User: What surface does this nanobody cover on its target, a DUF4287 domain-containing protein from Alphaproteobacteria?

Target: MPLDLNYLPGIEKKTGKTTKDFVALAVAKGLGDPTIKPGVRIAWLKQDFGLGHGHAMFMAHAIRDALLEGN

Starting nanobody: QVQLVESGGGLVQAEGSLRLSCLVSGDLFHAFSSGWYRQAPGKQREFVARINILGKIDYADSVRGRFTISKDNSKKTLYLQMGSLQPEDTAVYYCRLTLLITYWGQGTQVTVSS

Structure prediction before any mutation:
């Protein structure tokens, strides 16, 4: 299942970062526009944080949802 | 896998106050957008208040100034402090959590008598 909430504890343990932290990092990287295609954030997460594809997909979608919901 | 249990509802006179609580199981509470919705008989469920994962708080216009949402991550609990209650606030109140998937509690009845 591509949207497994159990990925989040693994991502937090591996990186020391929460979804909120990744949102701030995405904005700082210039990836804060919620219309950016998901592949862009996925590649960045894999490259800069060493996330596997499933974790990167999960976090990319979580970041997008947070950006759309909030600010 | 995620369980939400609301409490604190009941019968209260108009102009009274109640505090609702929503206890959340598991280790992910900090990661959810969290909020309260309500549903009166014969009406659609409607938004009341929300705290998103960035900490931004939003209220429905009908409750702004009377209700306060807050949360305590260490207790895994979301709160709704309801003041100046009116009969129109009578509804089942639902806790809602969202992280890609939406979770609902079972609801707690609030009844405001005139």
């Amino acid at each position: 299942m591509p949207l497994d909430l159990n990925y989040l504890p693994g991502i937090e343990k591996k990186t020391g970062k929460t979804t909120k932290d990744f949102v701030a990092l995405a904005v700082a990287k210039g990836l804060g526009d919620p219309t950016i295609k998901p592949g862009v954030r996925i590649a960045w997460l894999k490259q800069d944080f060493g996330l596997g594809h499933g974790h990167a997909m999960f976090m990319a979608h979580a970041i997008r949802d947070a950006l759309l919901e909030g600010n | 896998q995620v369980q939400l249990v609301e409490s604190g509802g009941g019968l209260v006179q108009a102009e009274g106050s109640l505090r609702l609580s929503c206890l959340v199981s598991g280790d992910l509470f900090h990661a959810f957008s969290s909020g309260w919705y309500r549903q009166a008989p014969g009406k659609q469920r409607e938004f009341v208040a929300r705290i998103n994962i960035l900490g931004k708080i939003d209220y429905a216009d009908s409750v702004r100034g009377r209700f306060t949402i807050s949360k305590d991550n260490s207790k895994k609990t979301l709160y709704l402090q309801m003041g100046s209650l009116q009969p129109e606030d009578t509804a089942v109140y639902y806790c809602r959590l969202t992280l890609l998937i939406t979770y609902w509690g079972q609801g707690t009845q609030v009844t405001v008598s005139s």

Advisor: It covers a largely helical face with a hydrophobic patch (L3, L5, L8, F58), a stretch bearing T19, K20 and V23, and the acidic D65 and E69. Numbering runs sequentially along each chain, not by an antibody scheme. All structures and binding outcomes here are computed, and none is measured.

User: The first step mutates the binder's CDR1 with L28F and S33E. L28 packs on target L5, L8 and P9, and S33 hydrogen-bonds to target E69. What happens?

Advisor: Computed binding goes down sharply, and no reliable pose emerges. Phenylalanine may be too bulky, or glutamate may repel E69.

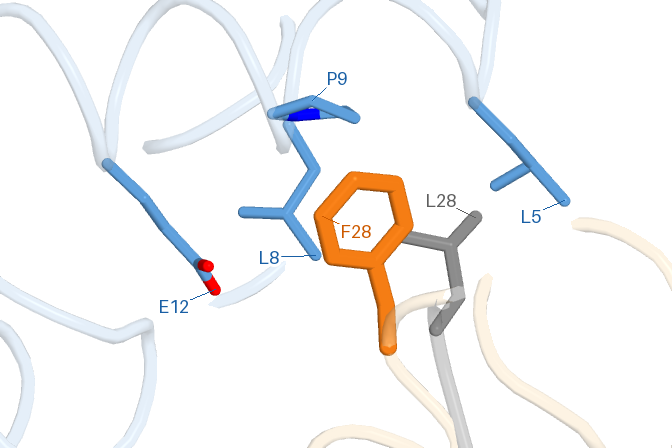
L28F laid onto the earlier pose near target L5, L8, P9 and E12, with the old side chain gray, the new one orange and target residues blue. Dashes in these pictures mark polar contacts in a single prediction; only those that persist from model to model count as bonds in the text.

User: What about R50H and K56F in CDR2? R50 rests against target E69, while K56 grazes G70.

Advisor: The pair is predicted to be deleterious. H50 hardly reaches E69, and F56 finds no lasting partner. Losing two positive charges near an acidic residue plausibly hurts.

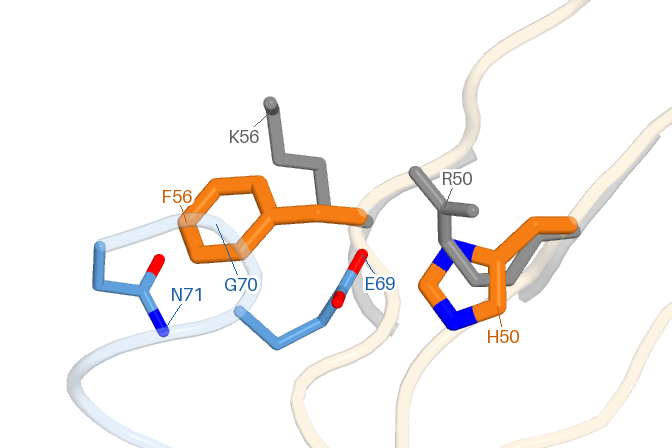
R50H and K56F near target E69, G70 and N71.

User: And L28F with L99I in CDR3? Both leucines touch target L5, and L28 also meets L8 and P9.

Advisor: Computed binding goes far down, again without a trustworthy pose. L28F is the shared suspect, though neither step isolates it.

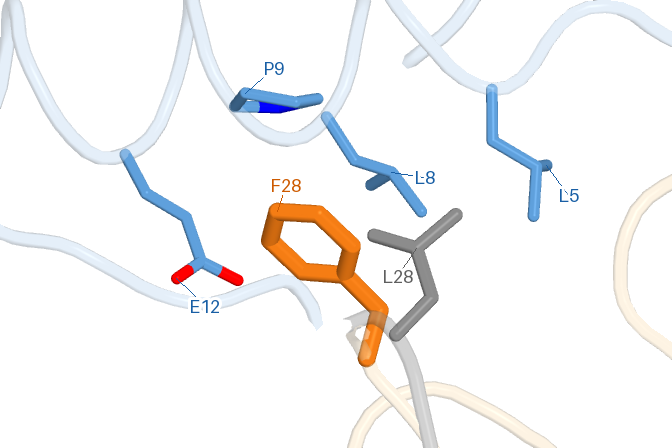
L28F near target L5, L8, P9 and E12.

User: Next is T98R in CDR3, where threonine has no stable target contact.

Advisor: This mutation is predicted to be beneficial and enters the running best. R98 forms a salt bridge with target D65, and the backbone of binder L100 gains a hydrogen bond to the same residue. Arginine apparently supplies the reach and charge that threonine lacks.

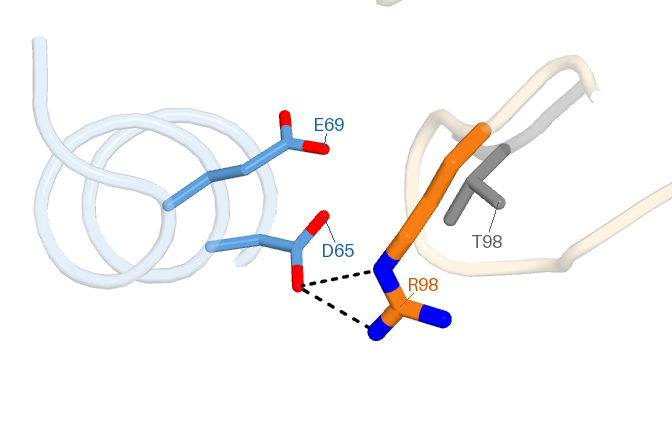
T98R near target D65 and E69.

User: From there, what do H30T and S33K do? Binder H30 hydrogen-bonds to target E12, and S33 to E69.

Advisor: Computed binding goes down. T30 loses touch with the target, while K33 bonds to the backbone of D65 and packs on A66. The pose shifts, and binder R50 and R96 lose their contacts with E69, which may outweigh the gains.

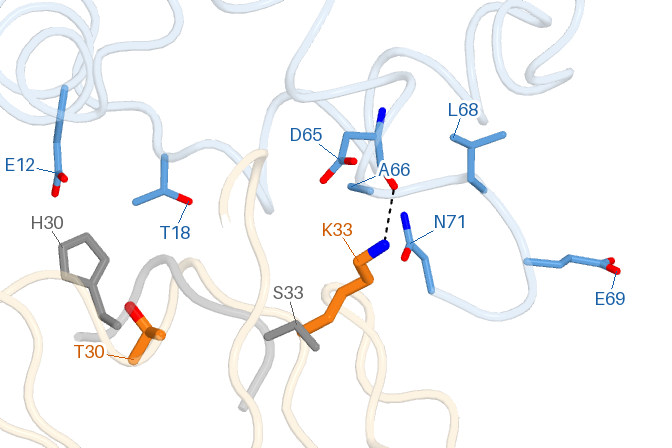
S33K and H30T near target E12, D65, A66 and E69.

User: How does F29D fare? This CDR1 phenylalanine makes no consistent target contact.

Advisor: It is predicted to be neutral and is not kept. D29 only brushes target K20. In a shifted pose, binder F32 trades L5 for T19 and A62, and H30 trades E12 for T18, so gains and losses seem to cancel.

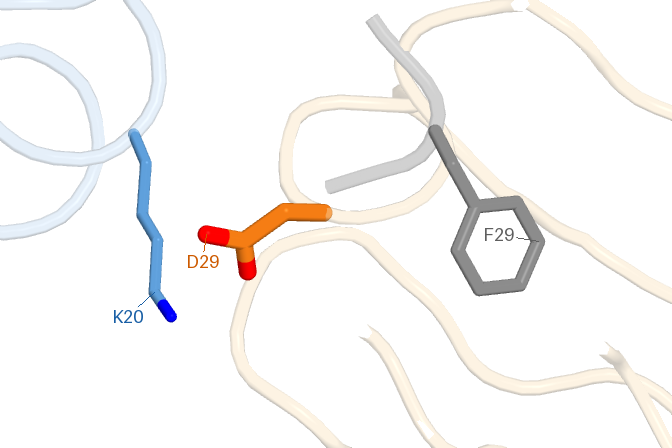
F29D near target K20, with the old binder laid onto the new pose.

User: What of N52W with L100F? Binder N52 now skims target E69 and G70. L100 packs on L3, F58, H61, A62 and D65, with that backbone bond to D65.

Advisor: Together they are predicted to be strongly deleterious. W52 packs on E69, G70 and N71, and F100 retains the leucine's partners. These contacts do not explain the drop.

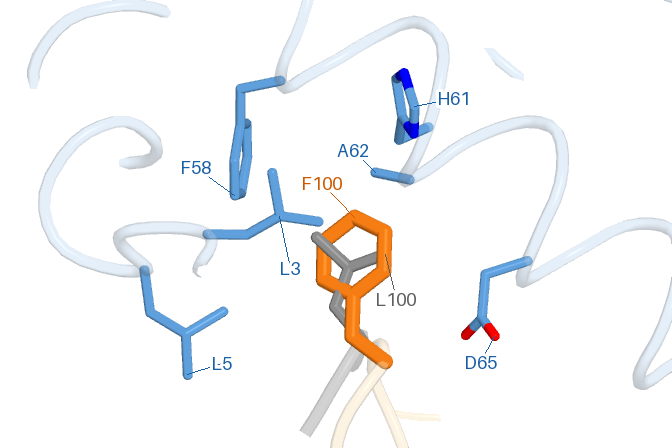
L100F near target L3, F58, H61, A62 and D65.

User: Suppose S33K comes with L54Q. Binder S33 bonds to target E69, and L54 in CDR2 lies against K20 and V23.

Advisor: Down goes computed binding. K33 bonds to the backbones of D65 and L68, and Q54 to the backbone of K20. These bonds may not repay the lost serine bond and leucine packing.

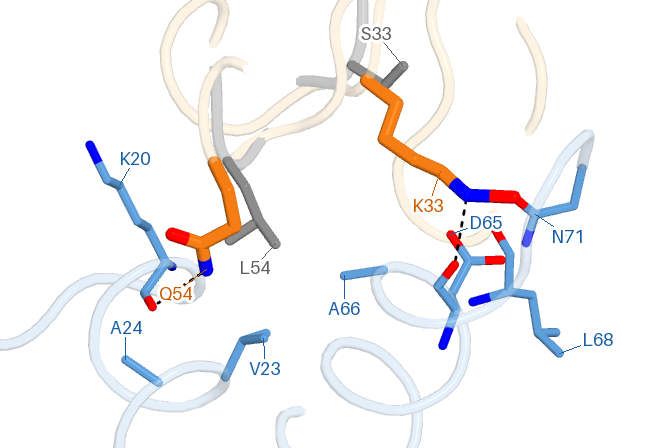
S33K and L54Q near target K20, V23, D65 and L68.

User: And L28I with L54K? In the running best, L28 touches target P9, while L54 covers K20 and V23.

Advisor: The prediction is deleterious. I28 reaches L5, L8 and P9, but K54 scarcely meets K20 or V23. A lysine beside the target's own lysine could be a poor replacement for hydrophobic packing.

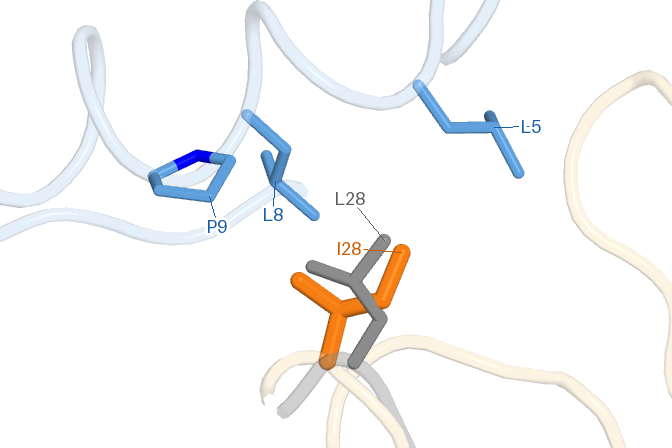
L28I near target L5, L8 and P9.

User: Then come R50P and L99Q, replacing binder residues that pack on target E69 and L5, respectively.

Advisor: Computed binding goes down steeply. P50 holds no contact, Q99 moves to L8, and the pose shifts, costing binder L100 its bond to D65. Proline may distort its strand, and polar glutamine may suit the leucine patch poorly.

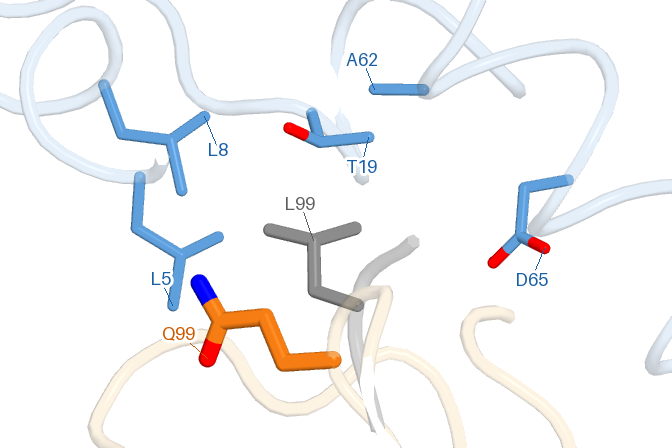
L99Q near target L5, L8, T19, A62 and D65.

User: What if L28I accompanies R98M? Binder L28 contacts target P9, and R98 has its salt bridge with D65.

Advisor: That combination is predicted to be deleterious. I28 again packs on L5, L8 and P9, but M98 only grazes D65 and E69, and binder L100 lets go of D65. Losing the charge is a likely cause, consistent with the gain from T98R alone.

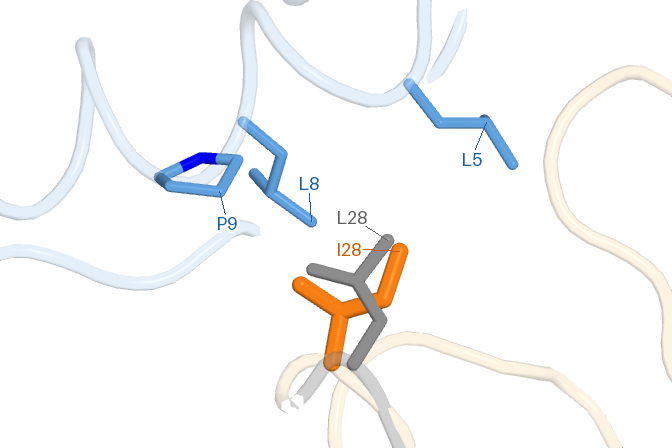
L28I near target L5, L8 and P9.

User: How about N52D and R96L? Binder N52 lightly touches target E69 and G70, and R96 in CDR3 forms a salt bridge with E69.

Advisor: Computed binding goes down. D52 sits against E69, and L96 has no steady partner. Adding an acid while removing a base probably makes E69 harder to accommodate.

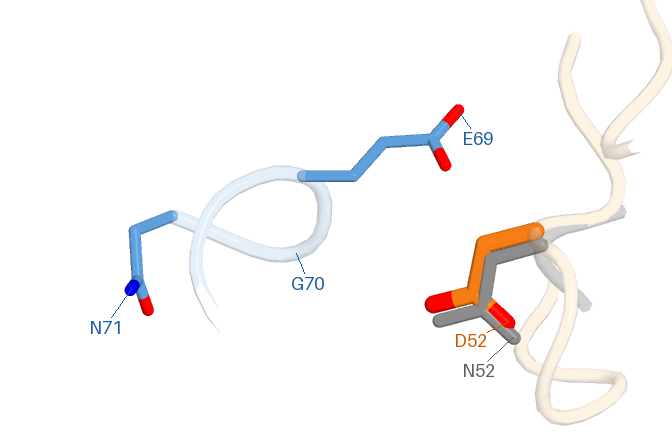
N52D near target E69, G70 and N71.

User: Take H30N with L54W. Binder H30 bonds to target E12, and L54 packs on K20 and V23.

Advisor: A large loss in computed binding follows. N30 makes no lasting contact, while W54 keeps the leucine's partners. The missing bond or the added bulk could contribute, but the contacts leave the size of the drop unexplained.

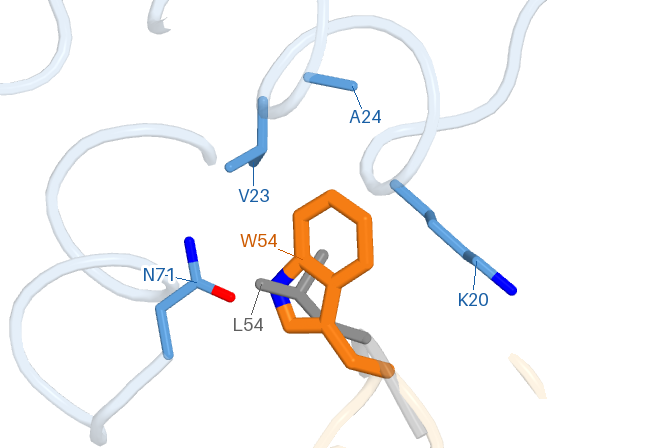
L54W near target K20, V23, A24 and N71.

User: What happens when F29D and N52W come together? Binder F29 has no regular partner, and N52 just reaches target E69 and G70.

Advisor: Computed binding goes up greatly, and both mutations join the running best. D29 forms a salt bridge with K20. W52 packs on V23, L67, E69 and G70 and bonds to the backbone of A66. The pose shifts: binder F32 leaves L5 for T19, A62 and D65, and H30 releases E12.

F29D alone is predicted to be neutral, and N52W with L100F strongly deleterious, so context matters. Perhaps D29 favors a pose in which the broad tryptophan ring can settle between the target's helices.

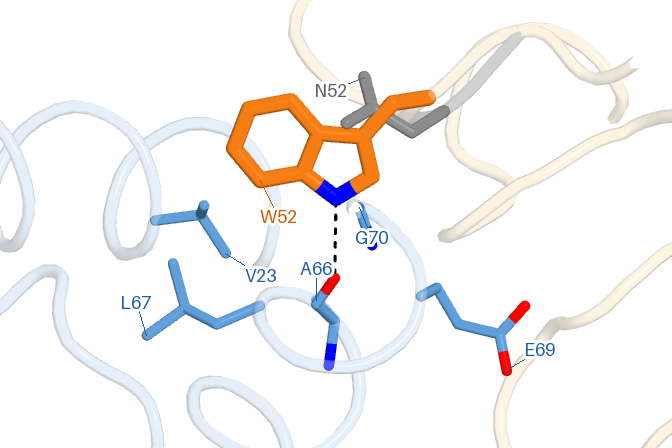
N52W near target V23, A66, L67, E69 and G70, with the old binder laid onto the new pose.

User: On that design, what do D58K and L100Y do? The binder's D58 in CDR2 brushes target G70, and L100 now packs on target L8 and F58.

Advisor: They are predicted to be beneficial, and both are carried forward. K58 bonds to the backbone of N71, and binder R50 gains a bond to the backbone of G70. Y100 packs on L3, L5, L8, F58 and A62 and hydrogen-bonds to T19.

Lysine may suit this acidic region, while tyrosine offers a ring for the patch and a hydroxyl that phenylalanine lacks. Neither mutation can take the credit alone.

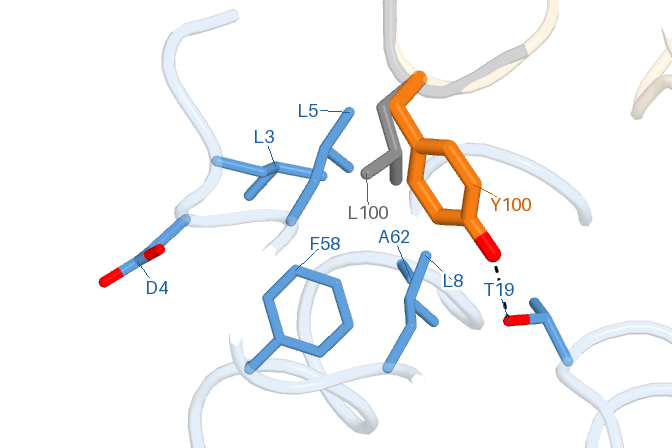
L100Y near target L3, L5, L8, T19, F58 and A62.

User: And F32V with R50K? Binder F32 spans target T19, A62, D65, A66 and E69. R50 packs on G70 and bonds to the backbones of E69 and G70.

Advisor: Computed binding goes down heavily. V32 retains only A66 and E69, K50 keeps only the E69 bond, and binder D29 loses its salt bridge. Valine probably leaves a gap, and lysine has fewer hydrogen-bonding groups than arginine.

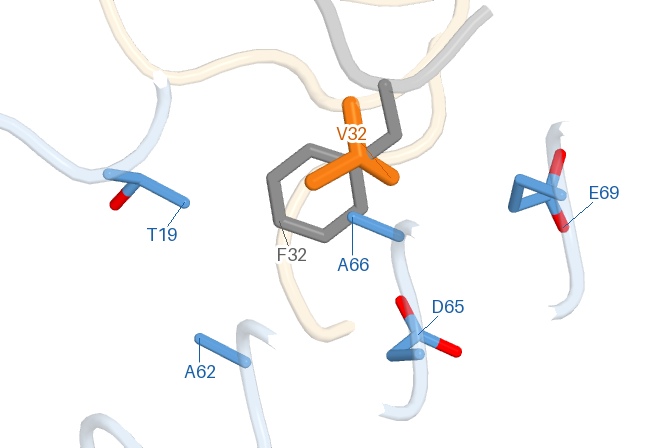
F32V near target T19, A62, D65, A66 and E69.

User: What about I101L in CDR3, where isoleucine hardly touches target M1?

Advisor: Computed binding stays about level, so the running best keeps I101. L101 packs on L3, but a similar side chain at the interface's edge seems to matter little.

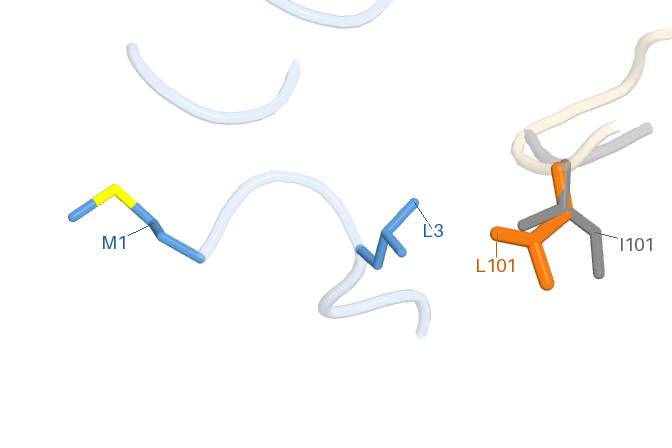
I101L near target M1 and L3.

User: How do K56R and R96Y fare? Binder K56 now has no firm contact, and R96 pairs with target E69.

Advisor: They are predicted to be highly deleterious. R56 packs on G70 and bonds to its backbone, but binder R50 loses its own bond there, and Y96 has no stable contact. Removing the salt bridge may be costly, as the R96L step also suggests, though neither isolates it.

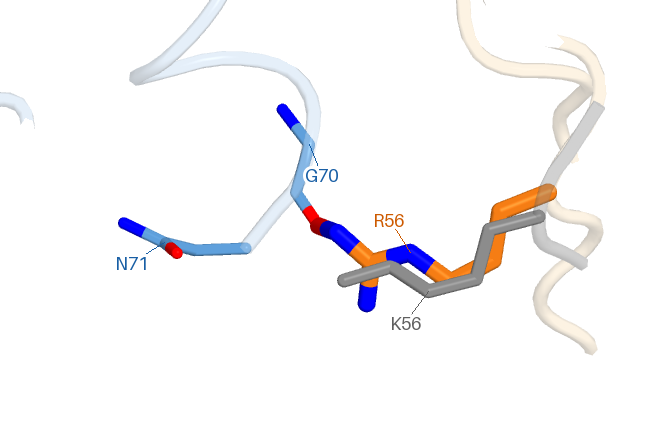
K56R near target G70 and N71.

User: Which design is best overall?

Advisor: The one carrying F29D, N52W, D58K, T98R and L100Y. Its computed binding is far above the start's, and its interface is predicted with confidence.

Final nanobody: QVQLVESGGGLVQAEGSLRLSCLVSGDLDHAFSSGWYRQAPGKQREFVARIWILGKIKYADSVRGRFTISKDNSKKTLYLQMGSLQPEDTAVYYCRLRLYITYWGQGTQVTVSS

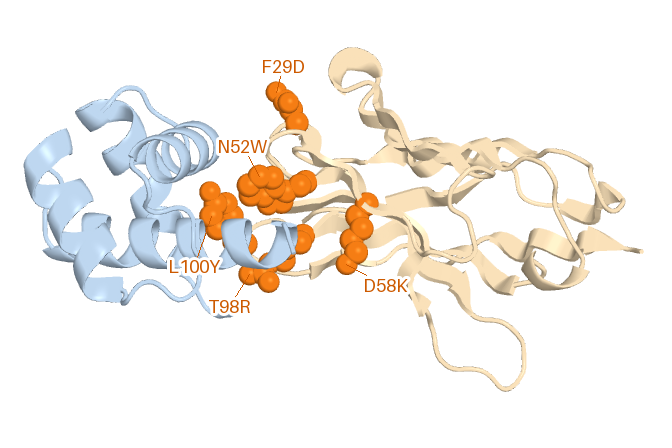
The final complex, with the target pale blue, the binder pale orange and side chains that differ from the start as orange spheres.

User: What does this target want from a binder?

Advisor: The predictions favor positive charge around the target's acids: binder R96 pairs with E69, and R98 with both D65 and E69. Binder S33 also bonds to E69, while R50 and K58 hold the target backbone from E69 to N71. Target K20 takes an acid, binder D29, which accompanies a gain only alongside W52.

They also favor well-placed aromatics: binder F32 across T19, A62 and A66, W52 against V23 and L67, and Y100 on the hydrophobic patch, bonding to T19. Binder I53 and L54 add aliphatic packing around K20, V23 and A24.

They disfavor removing those arginines, adding acids near target E69, shrinking binder F32, putting lysine at 33, or replacing L28 or L54 with the residues tried. Those warnings come from paired mutations, so individual blame remains uncertain.